The target was profilin from Mortierellaceae: MTWESQIDELTGTGKVLAAAFYGHKGDILATSPGVTVGPTEVEKLVAAFNDDSDAISNGLYLEGTKFQYINNKDGVLQARDKESKSGMVCVLTKQSILVGFCEDDRIDNCLEAVKKTGDSLRALGK

The starting nanobody, numbered sequentially along its chain, was: QVQLQESGGGLVQAGGSLRLSCAASGNISSVRGMGWYRQAPGKEREFVAAISTVGYTKYADSVKGRFTISRDNAKNTVYLQMNSLKPEDTAVYYCASNLFRYWGQGTQVTVSS

A model of the two together, with the target as the first chain:
Amino acid sequence: MTWESQIDELTGTGKVLAAAFYGHKGDILATSPGVTVGPTEVEKLVAAFNDDSDAISNGLYLEGTKFQYINNKDGVLQARDKESKSGMVCVLTKQSILVGFCEDDRIDNCLEAVKKTGDSLRALGK
Amino acid sequence: QVQLQESGGGLVQAGGSLRLSCAASGNISSVRGMGWYRQAPGKEREFVAAISTVGYTKYADSVKGRFTISRDNAKNTVYLQMNSLKPEDTAVYYCASNLFRYWGQGTQVTVSS
Repeated sequence: MTWESQIDELTGTGKVLAAAFYGHKGDILATSPGVTVGPTEVEKLVAAFNDDSDAISNGLYLEGTKFQYINNKDGVLQARDKESKSGMVCVLTKQSILVGFCEDDRIDNCLEAVKKTGDSLRALGK
Repeated sequence: QVQLQESGGGLVQAGGSLRLSCAASGNISSVRGMGWYRQAPGKEREFVAAISTVGYTKYADSVKGRFTISRDNAKNTVYLQMNSLKPEDTAVYYCASNLFRYWGQGTQVTVSS
């Protein structure tokens, strides 16, 4: 099992348009083609799992664009940007942070797929 | 409602350079990351380079060190400077935005030996 194979499985579901795995400091583990999330943006995503007050107040930036924070429920973070019609779902694991992108009206389907992968990785201590 | 318009393709000899441009129009405030993909005859479309709204870049391994992506947000335009071109770079080059939501029509790049 590789980070890249997990991305292929996620996008192969048809529920996740693009995905990426980062280390907790923003180092790239693997990404779908075209994903340009920066390391500072990743660090703020990770921080939101500990304290979401900044995300609530200021949103979360992805590829330089502000997404409105929705919630972090049962270890699954959601945000959306209605302007670009984009949604994102994010799961923090021991070794990584998984970010999945979708259309904003498909965020529940994206959540299902991303959460399943996140739960599997957590069960493996990864 | 975003339209992407590529320009700058053409025929060039191996070792040469070309610069592609992609201008975005329409609902410009909705535009996020922009990038370039290419498709050679009989092959799948592959990623070339991408750039975020704040200048963070990513490149395919096959073009690193030869291609440079840049972005002028005032003109809503991204550029792909292609140096040290090889026959293997021959393809239709497509501009895309918002992780495949918007695509341009493509511009042909042909590199002769």

All structures and binding effects described here were computed, and none was measured.

The first variant combined R32T in CDR1 with L99D in CDR3, and the predicted effect was strongly negative. Binder R32 had formed a salt bridge with target E63, hydrogen-bonded to S86 and lain against T65, F67 and S84. Binder L99 had covered target A18, V35 and F101. The variant could not be placed reliably on profilin. Threonine lacks arginine's reach and charge, and aspartate suits a nonpolar patch poorly, so either could have been responsible. The starting sequence remained the working design.

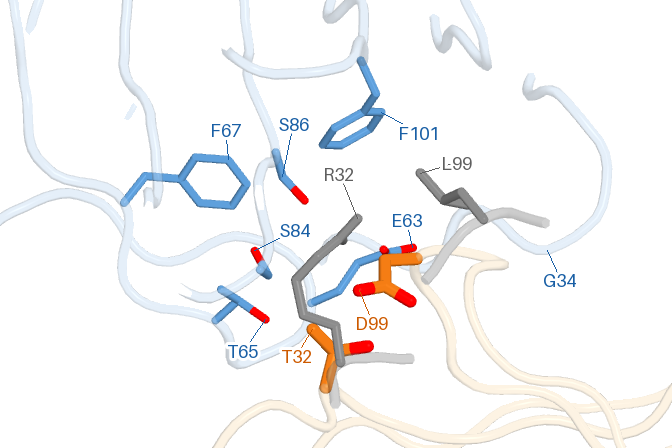
R32T and L99D near target E63, F67, S86 and F101, with old side chains in gray, new ones in orange and target residues in blue. Each close-up shows one of several predicted models, with close polar atoms joined by dashes; the discussion ignores those that don't recur across predictions.

T53V and K58N, both in CDR2, had a negative predicted effect. Valine kept the backbone-to-backbone hydrogen bond with target E63 but, lacking a hydroxyl, lost threonine's side-chain bonds to the backbone of E63 and G64. The shorter N58 bonded to the target V35 backbone instead of T31, and binder Y56 lost touch with target T36 and V37.

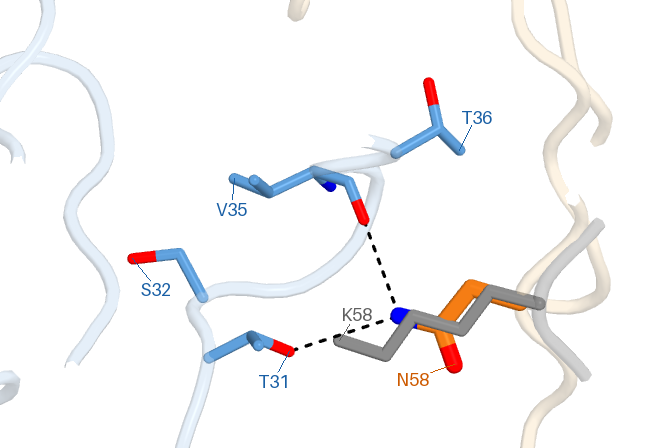
K58N with target T31, S32, V35 and T36.

For N27P in CDR1 with R101M in CDR3, the predicted effect was strongly positive. Binder N27 had only grazed target E83, and proline made no lasting contact. Methionine gave up arginine's salt bridge with target E103 but settled against L17, K85 and E103. Elsewhere, binder N98 gained a hydrogen bond to the target S84 backbone, and R32 and L99 fitted more closely against target S86 and E63, respectively. A flexible nonpolar chain may suit this spot better than a charge, though proline could also have helped by stiffening CDR1. This became the working design.

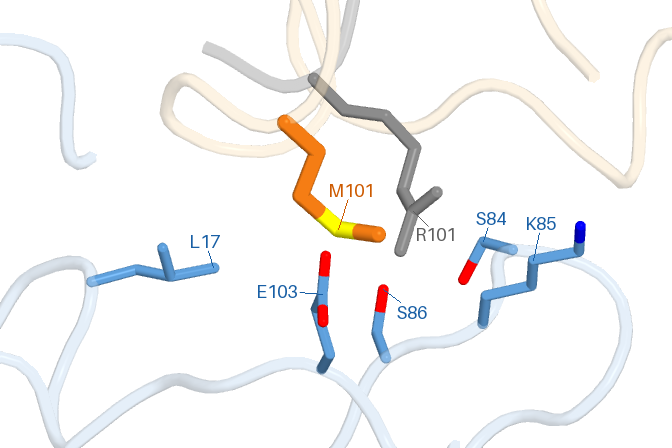
R101M with target L17, K85 and E103.

Pairing S29T in CDR1 with T53S gave a negative predicted effect. Both substitutions preserved a hydroxyl and the existing contacts, with target E83 for position 29 and with E63 and G64 for position 53. The changes lay elsewhere: binder R32 shifted toward target E63 and away from S84 and S86, M101 left target E103, and S30 gained a bond to the E83 backbone. Small changes in shape may have disturbed the neighboring fit.

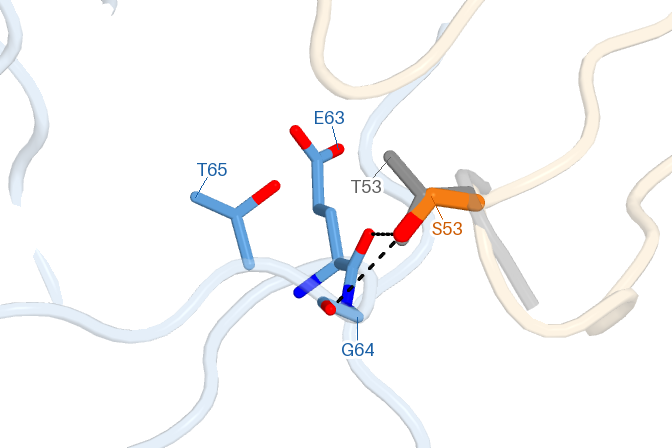
T53S with target E63, G64 and T65.

S29T together with R32Y was strongly negative in the prediction. T29 still hydrogen-bonded to target E83. Tyrosine covered much the same surface as arginine and kept the bond to target S86, but could not form the salt bridge with E63. Binder N98 also lost its bond to target S84, and Y56 lost contact with T36 and V37. Filling arginine's space without its charge appeared insufficient.

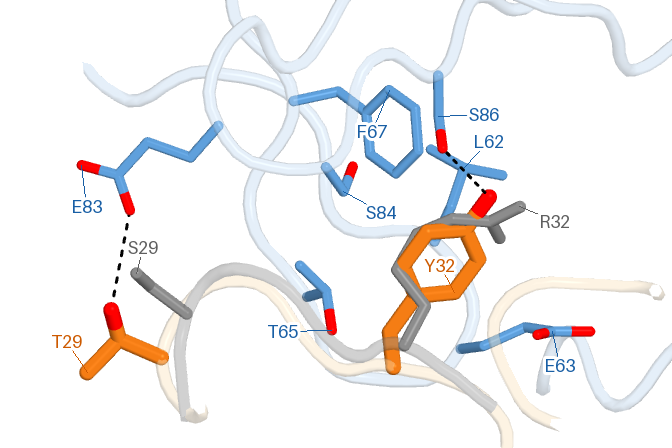
R32Y and S29T with target E63, F67, E83 and S86.

The predicted effect of R32F with T53I was also strongly negative, and no dependable binding arrangement emerged. Phenylalanine could supply neither arginine's salt bridge to target E63 nor its hydrogen bond to S86. Isoleucine removed the hydroxyl that had engaged the backbone of target E63 and G64. Both substitutions thus took polar partners away from the same target loop.

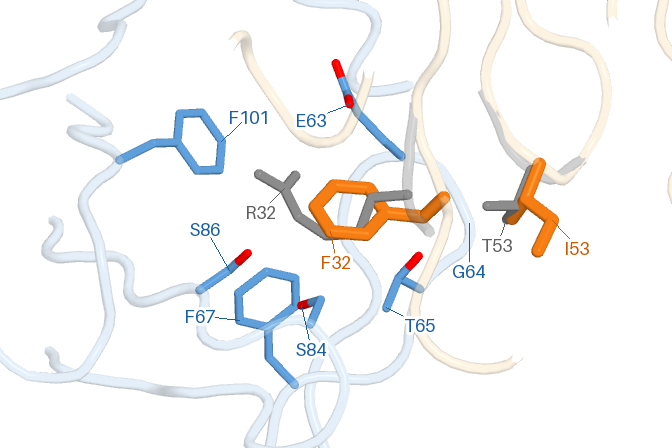
R32F and T53I with target E63, G64, T65 and S86.

V54A in CDR2 and L99F produced a negative predicted effect. Binder V54 had rested against target G64, which the smaller alanine only brushed. Phenylalanine reached the same target residues as leucine (A18, V35, E63 and F101), so its extra bulk brought no new partners. Binder R32 again loosened from target S84 and S86, perhaps in response to the larger ring.

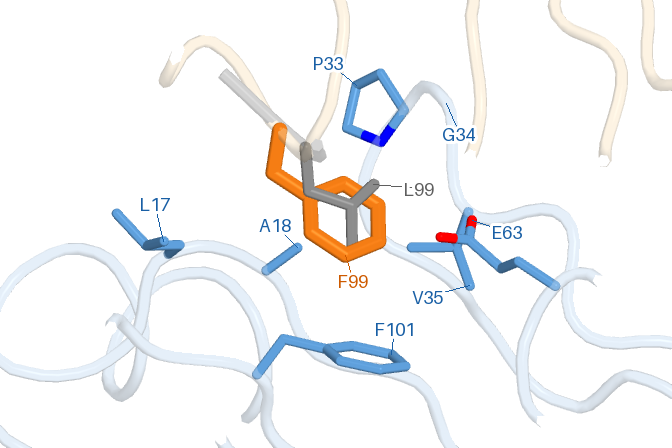
L99F with target A18, V35, E63 and F101.

With V54Y and M101L, the predicted effect was large and negative. Tyrosine kept the contact with target G64 and added Y61. Leucine, however, touched only target E103, whereas methionine had also reached L17 and K85. The shorter, branched chain may have been unable to span this site, although a cost from the bulky tyrosine could not be excluded.

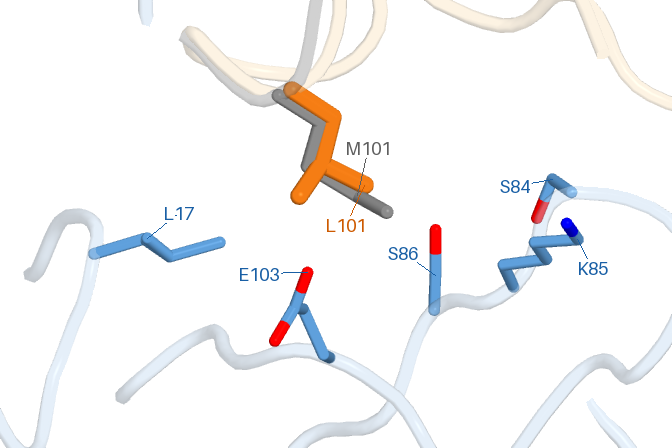
M101L with target L17, K85 and E103.

A variant carrying S29N and, in CDR2, S52V had a strongly negative predicted effect. Binder S29 had hydrogen-bonded to target E83, and S52 had sat against target E63. Asparagine would alter the reach of that bond, while valine would put a branched nonpolar group beside an acidic residue. The modelled complex was too uncertain to show which mattered.

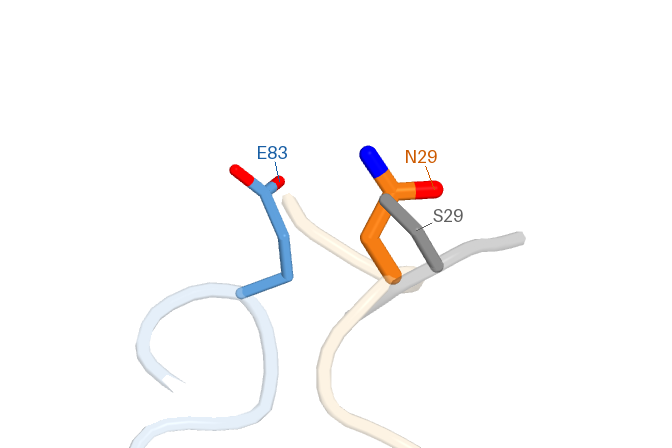
S29N near target E83, with the variant laid onto the working design's pose.

S52N, accompanied by F100I in CDR3, had a positive predicted effect. Where serine had simply touched target E63, the longer asparagine also hydrogen-bonded to the side chain and backbone of T36. Binder F100 had only skimmed target L17, A18 and P33, whereas isoleucine made firm nonpolar contact with L17.

Nearby, binder T53 lost its backbone-to-backbone bond with target E63 but gained a bond to T65, and K58 gained one to the P33 backbone. Binder A50 and Y56 moved off target G34 and V37, respectively. Both new side chains offered plausible gains, and the variant became the working design.

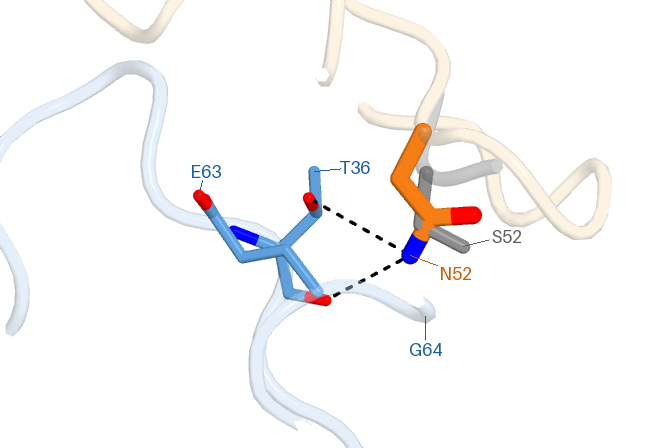
S52N with target T36, E63 and G64.

The prediction for N52E with Y102W in CDR3 was strongly negative, with no trustworthy placement on the target. Glutamate cannot donate hydrogen bonds as N52 could near target T36, and it would bring a negative charge close to target E63. Binder Y102 had made only marginal contact with target K85, so position 52 seemed the likelier cause, though the larger tryptophan was not tested separately.

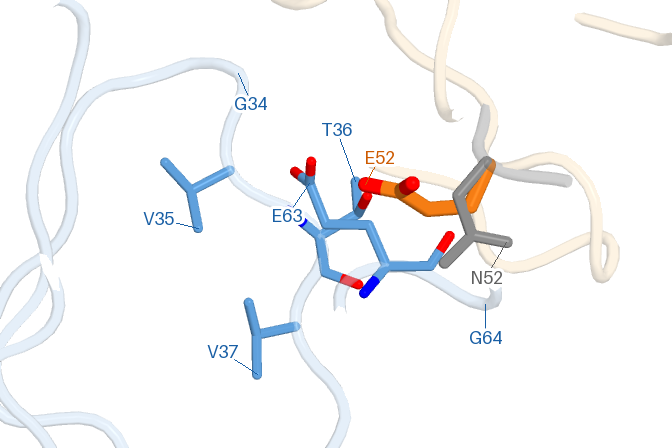
N52E near target T36, E63 and G64, superimposed on the working design's pose.

S30T in CDR1 with T53V was essentially neutral in the prediction. Valine lay against target G64 but lost threonine's hydrogen bonds to T65 and the backbone of E63 and G64. Meanwhile, position 30 went from a glancing contact to a bond with the target E83 backbone and a closer fit against S84. The gain and loss may have cancelled, and the working design was kept.

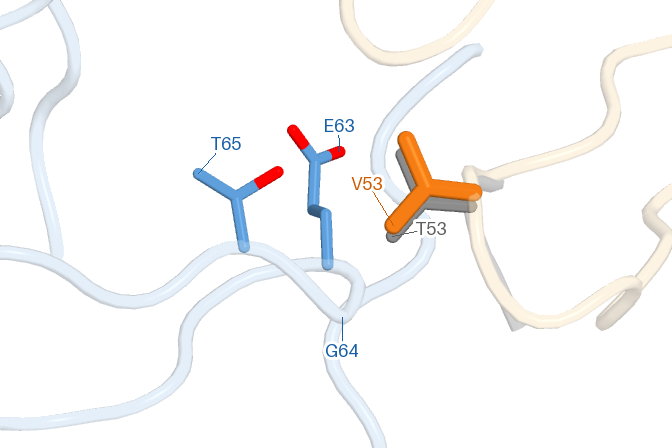
T53V with target E63, G64 and T65.

When T53V was instead paired with M101R, the predicted effect was strongly negative. Valine lost the same bonds as before. Arginine found no stable partner, giving up methionine's contacts with target L17 and E103, and binder S29 detached from target E83. The contrast with the preceding variant pointed toward M101R, although the absence of S30T may also have counted.

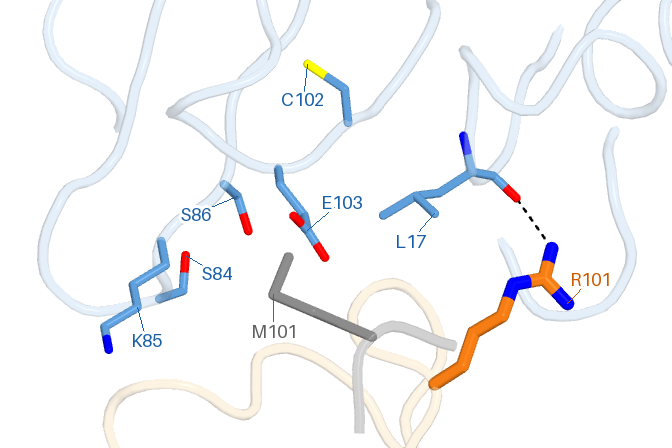
M101R with target L17, K85 and E103.

R32N and the CDR2 substitution Y56F had a large negative predicted effect. The short, neutral N32 kept the hydrogen bond to target S86 but lost the E63 salt bridge and the contacts with T65, F67 and S84. F56 sat closer to target T36 than tyrosine had, while binder N52 and T53 lost their bonds to the side chains of target T36 and T65. The losses at position 32 offered the readiest explanation.

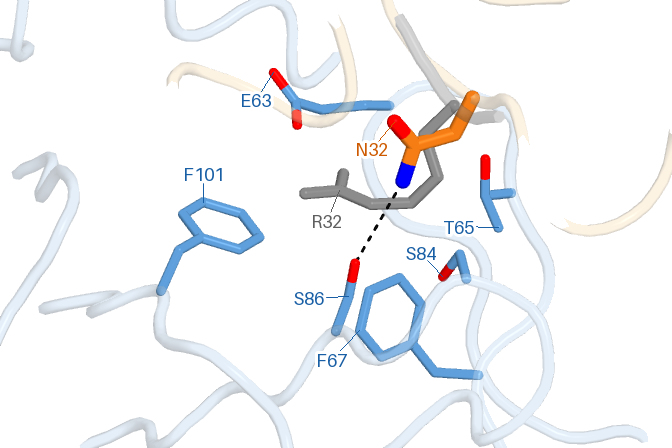
R32N with target E63, T65, F67 and S86.

For Y56H with M101D, the predicted effect was strongly negative, and the complex could not be modelled with confidence. Binder Y56 had only lightly touched target T36, so its contacts explained little. Aspartate replaced methionine with a short acidic group beside target L17 and E103, where it would probably lose nonpolar contact and be repelled by the glutamate.

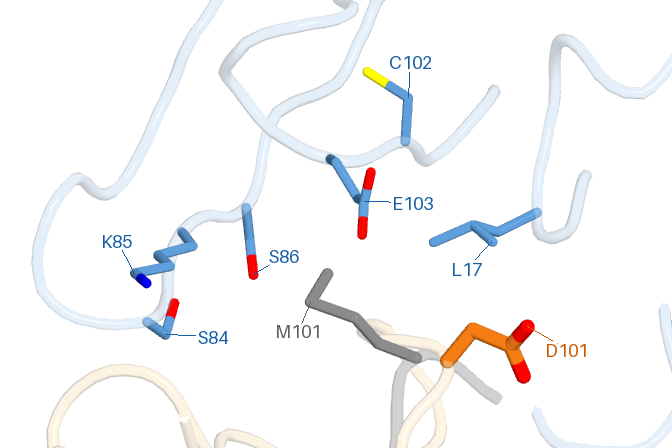
M101D near target L17, K85 and E103, overlaid on the working design's pose.

Combining R32L and M101R gave a strongly negative predicted effect. L32 retained contact with target T65, F67 and S84, but lost the polar links to E63 and S86. This time R101 formed a salt bridge with target E103 and hydrogen bonds to S86 and the backbone of S84 and K85, while leaving L17. Binder N52 and T53 also lost their bonds to the target T36 and T65 side chains. Even a well-connected arginine at 101 apparently could not make up for these losses.

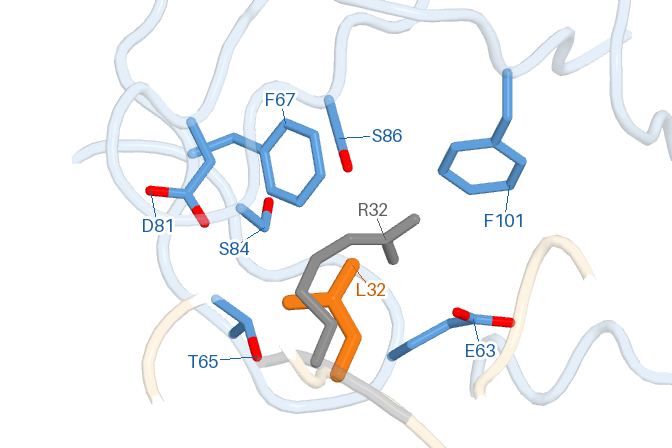
R32L with target E63, T65, F67 and S86.

N52H with M101L was strongly negative in the prediction and yielded no reliable binding geometry. A rigid histidine ring may not have fitted between target T36 and E63, where asparagine had made its bonds. Leucine had already failed to reach target L17 in an earlier variant, so both substitutions were plausible causes.

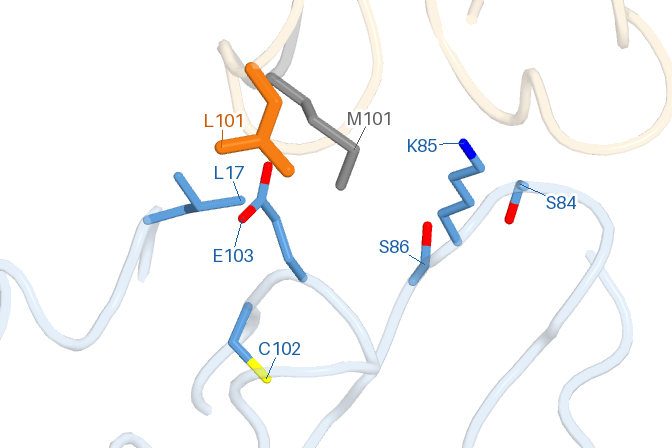
M101L near target L17, K85 and E103, placed on the working design's pose.

The predicted effect of T53H and Y56V was strongly negative, and the nanobody's position was again uncertain. Histidine put a bulky ring where threonine's small hydroxyl had bonded to the target E63–T65 stretch, which could have crowded it. Valine removed an aromatic side chain only loosely touching target T36, and its contribution was unclear.

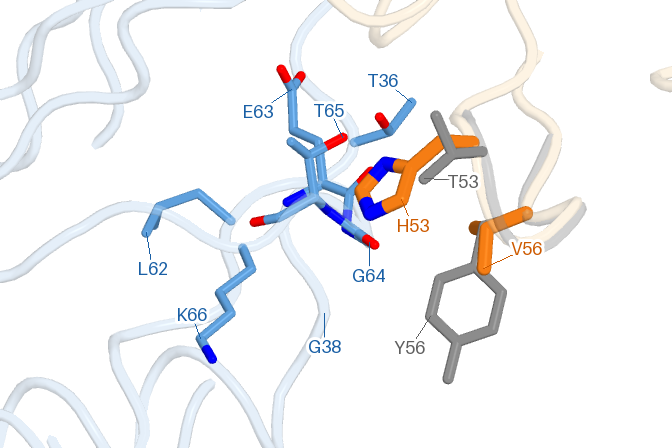
T53H and Y56V near target T36, E63, G64 and T65, laid onto the working design's pose.

S30T with Y56W had no appreciable predicted effect. T30, like serine, stayed only loosely associated with the target around E83 and S84. Tryptophan reached target G38 and E41, and binder N52 gained a bond to the target E63 backbone. Against this, binder S29 lost its bond to target E83 and R32 lost contact with F67. The changes appeared to balance, and the working design stood.

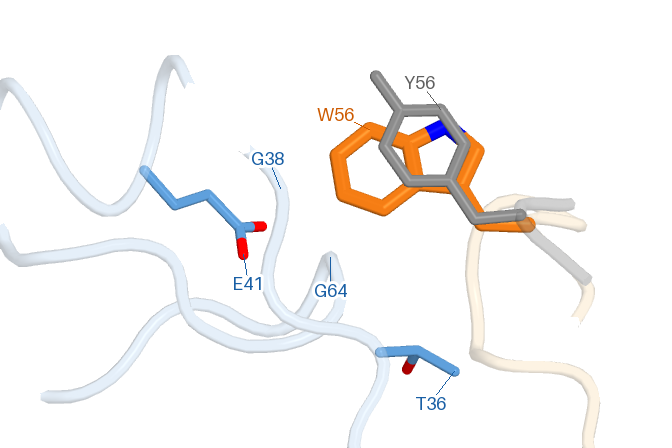
Y56W with target T36, G38 and E41.

The best design overall carried N27P, S52N, F100I and R101M. Its modelled interface was confident, and its predicted binding was far better than that of the starting nanobody.

Its sequence was: QVQLQESGGGLVQAGGSLRLSCAASGPISSVRGMGWYRQAPGKEREFVAAINTVGYTKYADSVKGRFTISRDNAKNTVYLQMNSLKPEDTAVYYCASNLIMYWGQGTQVTVSS

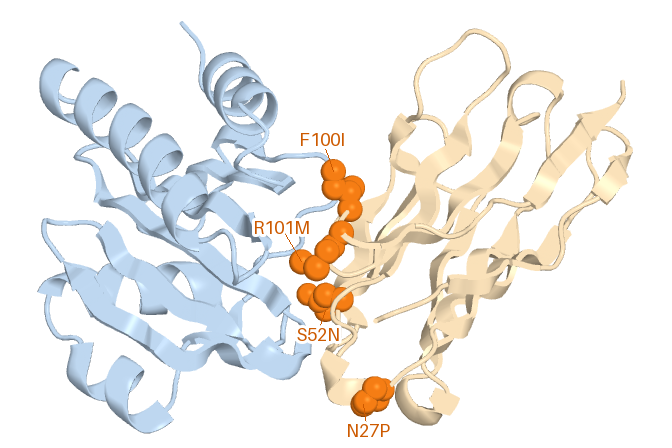
The final complex, with the target in pale blue, the binder in pale orange and side chains differing from the start as orange spheres.

Because substitutions came in pairs, the preferences at single positions remained inferences. The predictions most consistently favored arginine at binder position 32, whose length and charge let it pair with target E63, bond to S86 and lie along T65, F67 and S84. Every variant replacing it, whether with a polar, aliphatic or aromatic residue, was predicted to be much worse.

In CDR2, the predictions favored compact hydrogen-bonding residues: asparagine at 52 for target T36, and threonine at 53 for the E63–T65 stretch, although valine at 53 was tolerated alongside S30T. Binder V54 covered target G64, while K58 and framework F47 held the T31–V35 region. In CDR1, S29 supplied a hydroxyl for target E83.

In CDR3, the predictions favored nonpolar side chains of moderate size: leucine at 99 for target A18, V35 and F101, isoleucine at 100 for L17, and flexible methionine at 101 for L17 and E103. Binder N98 added a bond to the target S84 backbone. Proline at 27 accompanied these gains without a steady contact of its own, and positions 30 and 56 accepted threonine and tryptophan without net benefit.

The predictions argued against acidic residues at binder positions 52, 99 and 101, bulky rings at 52 and 53, and trading M101 for leucine or arginine, even when arginine gained a salt bridge.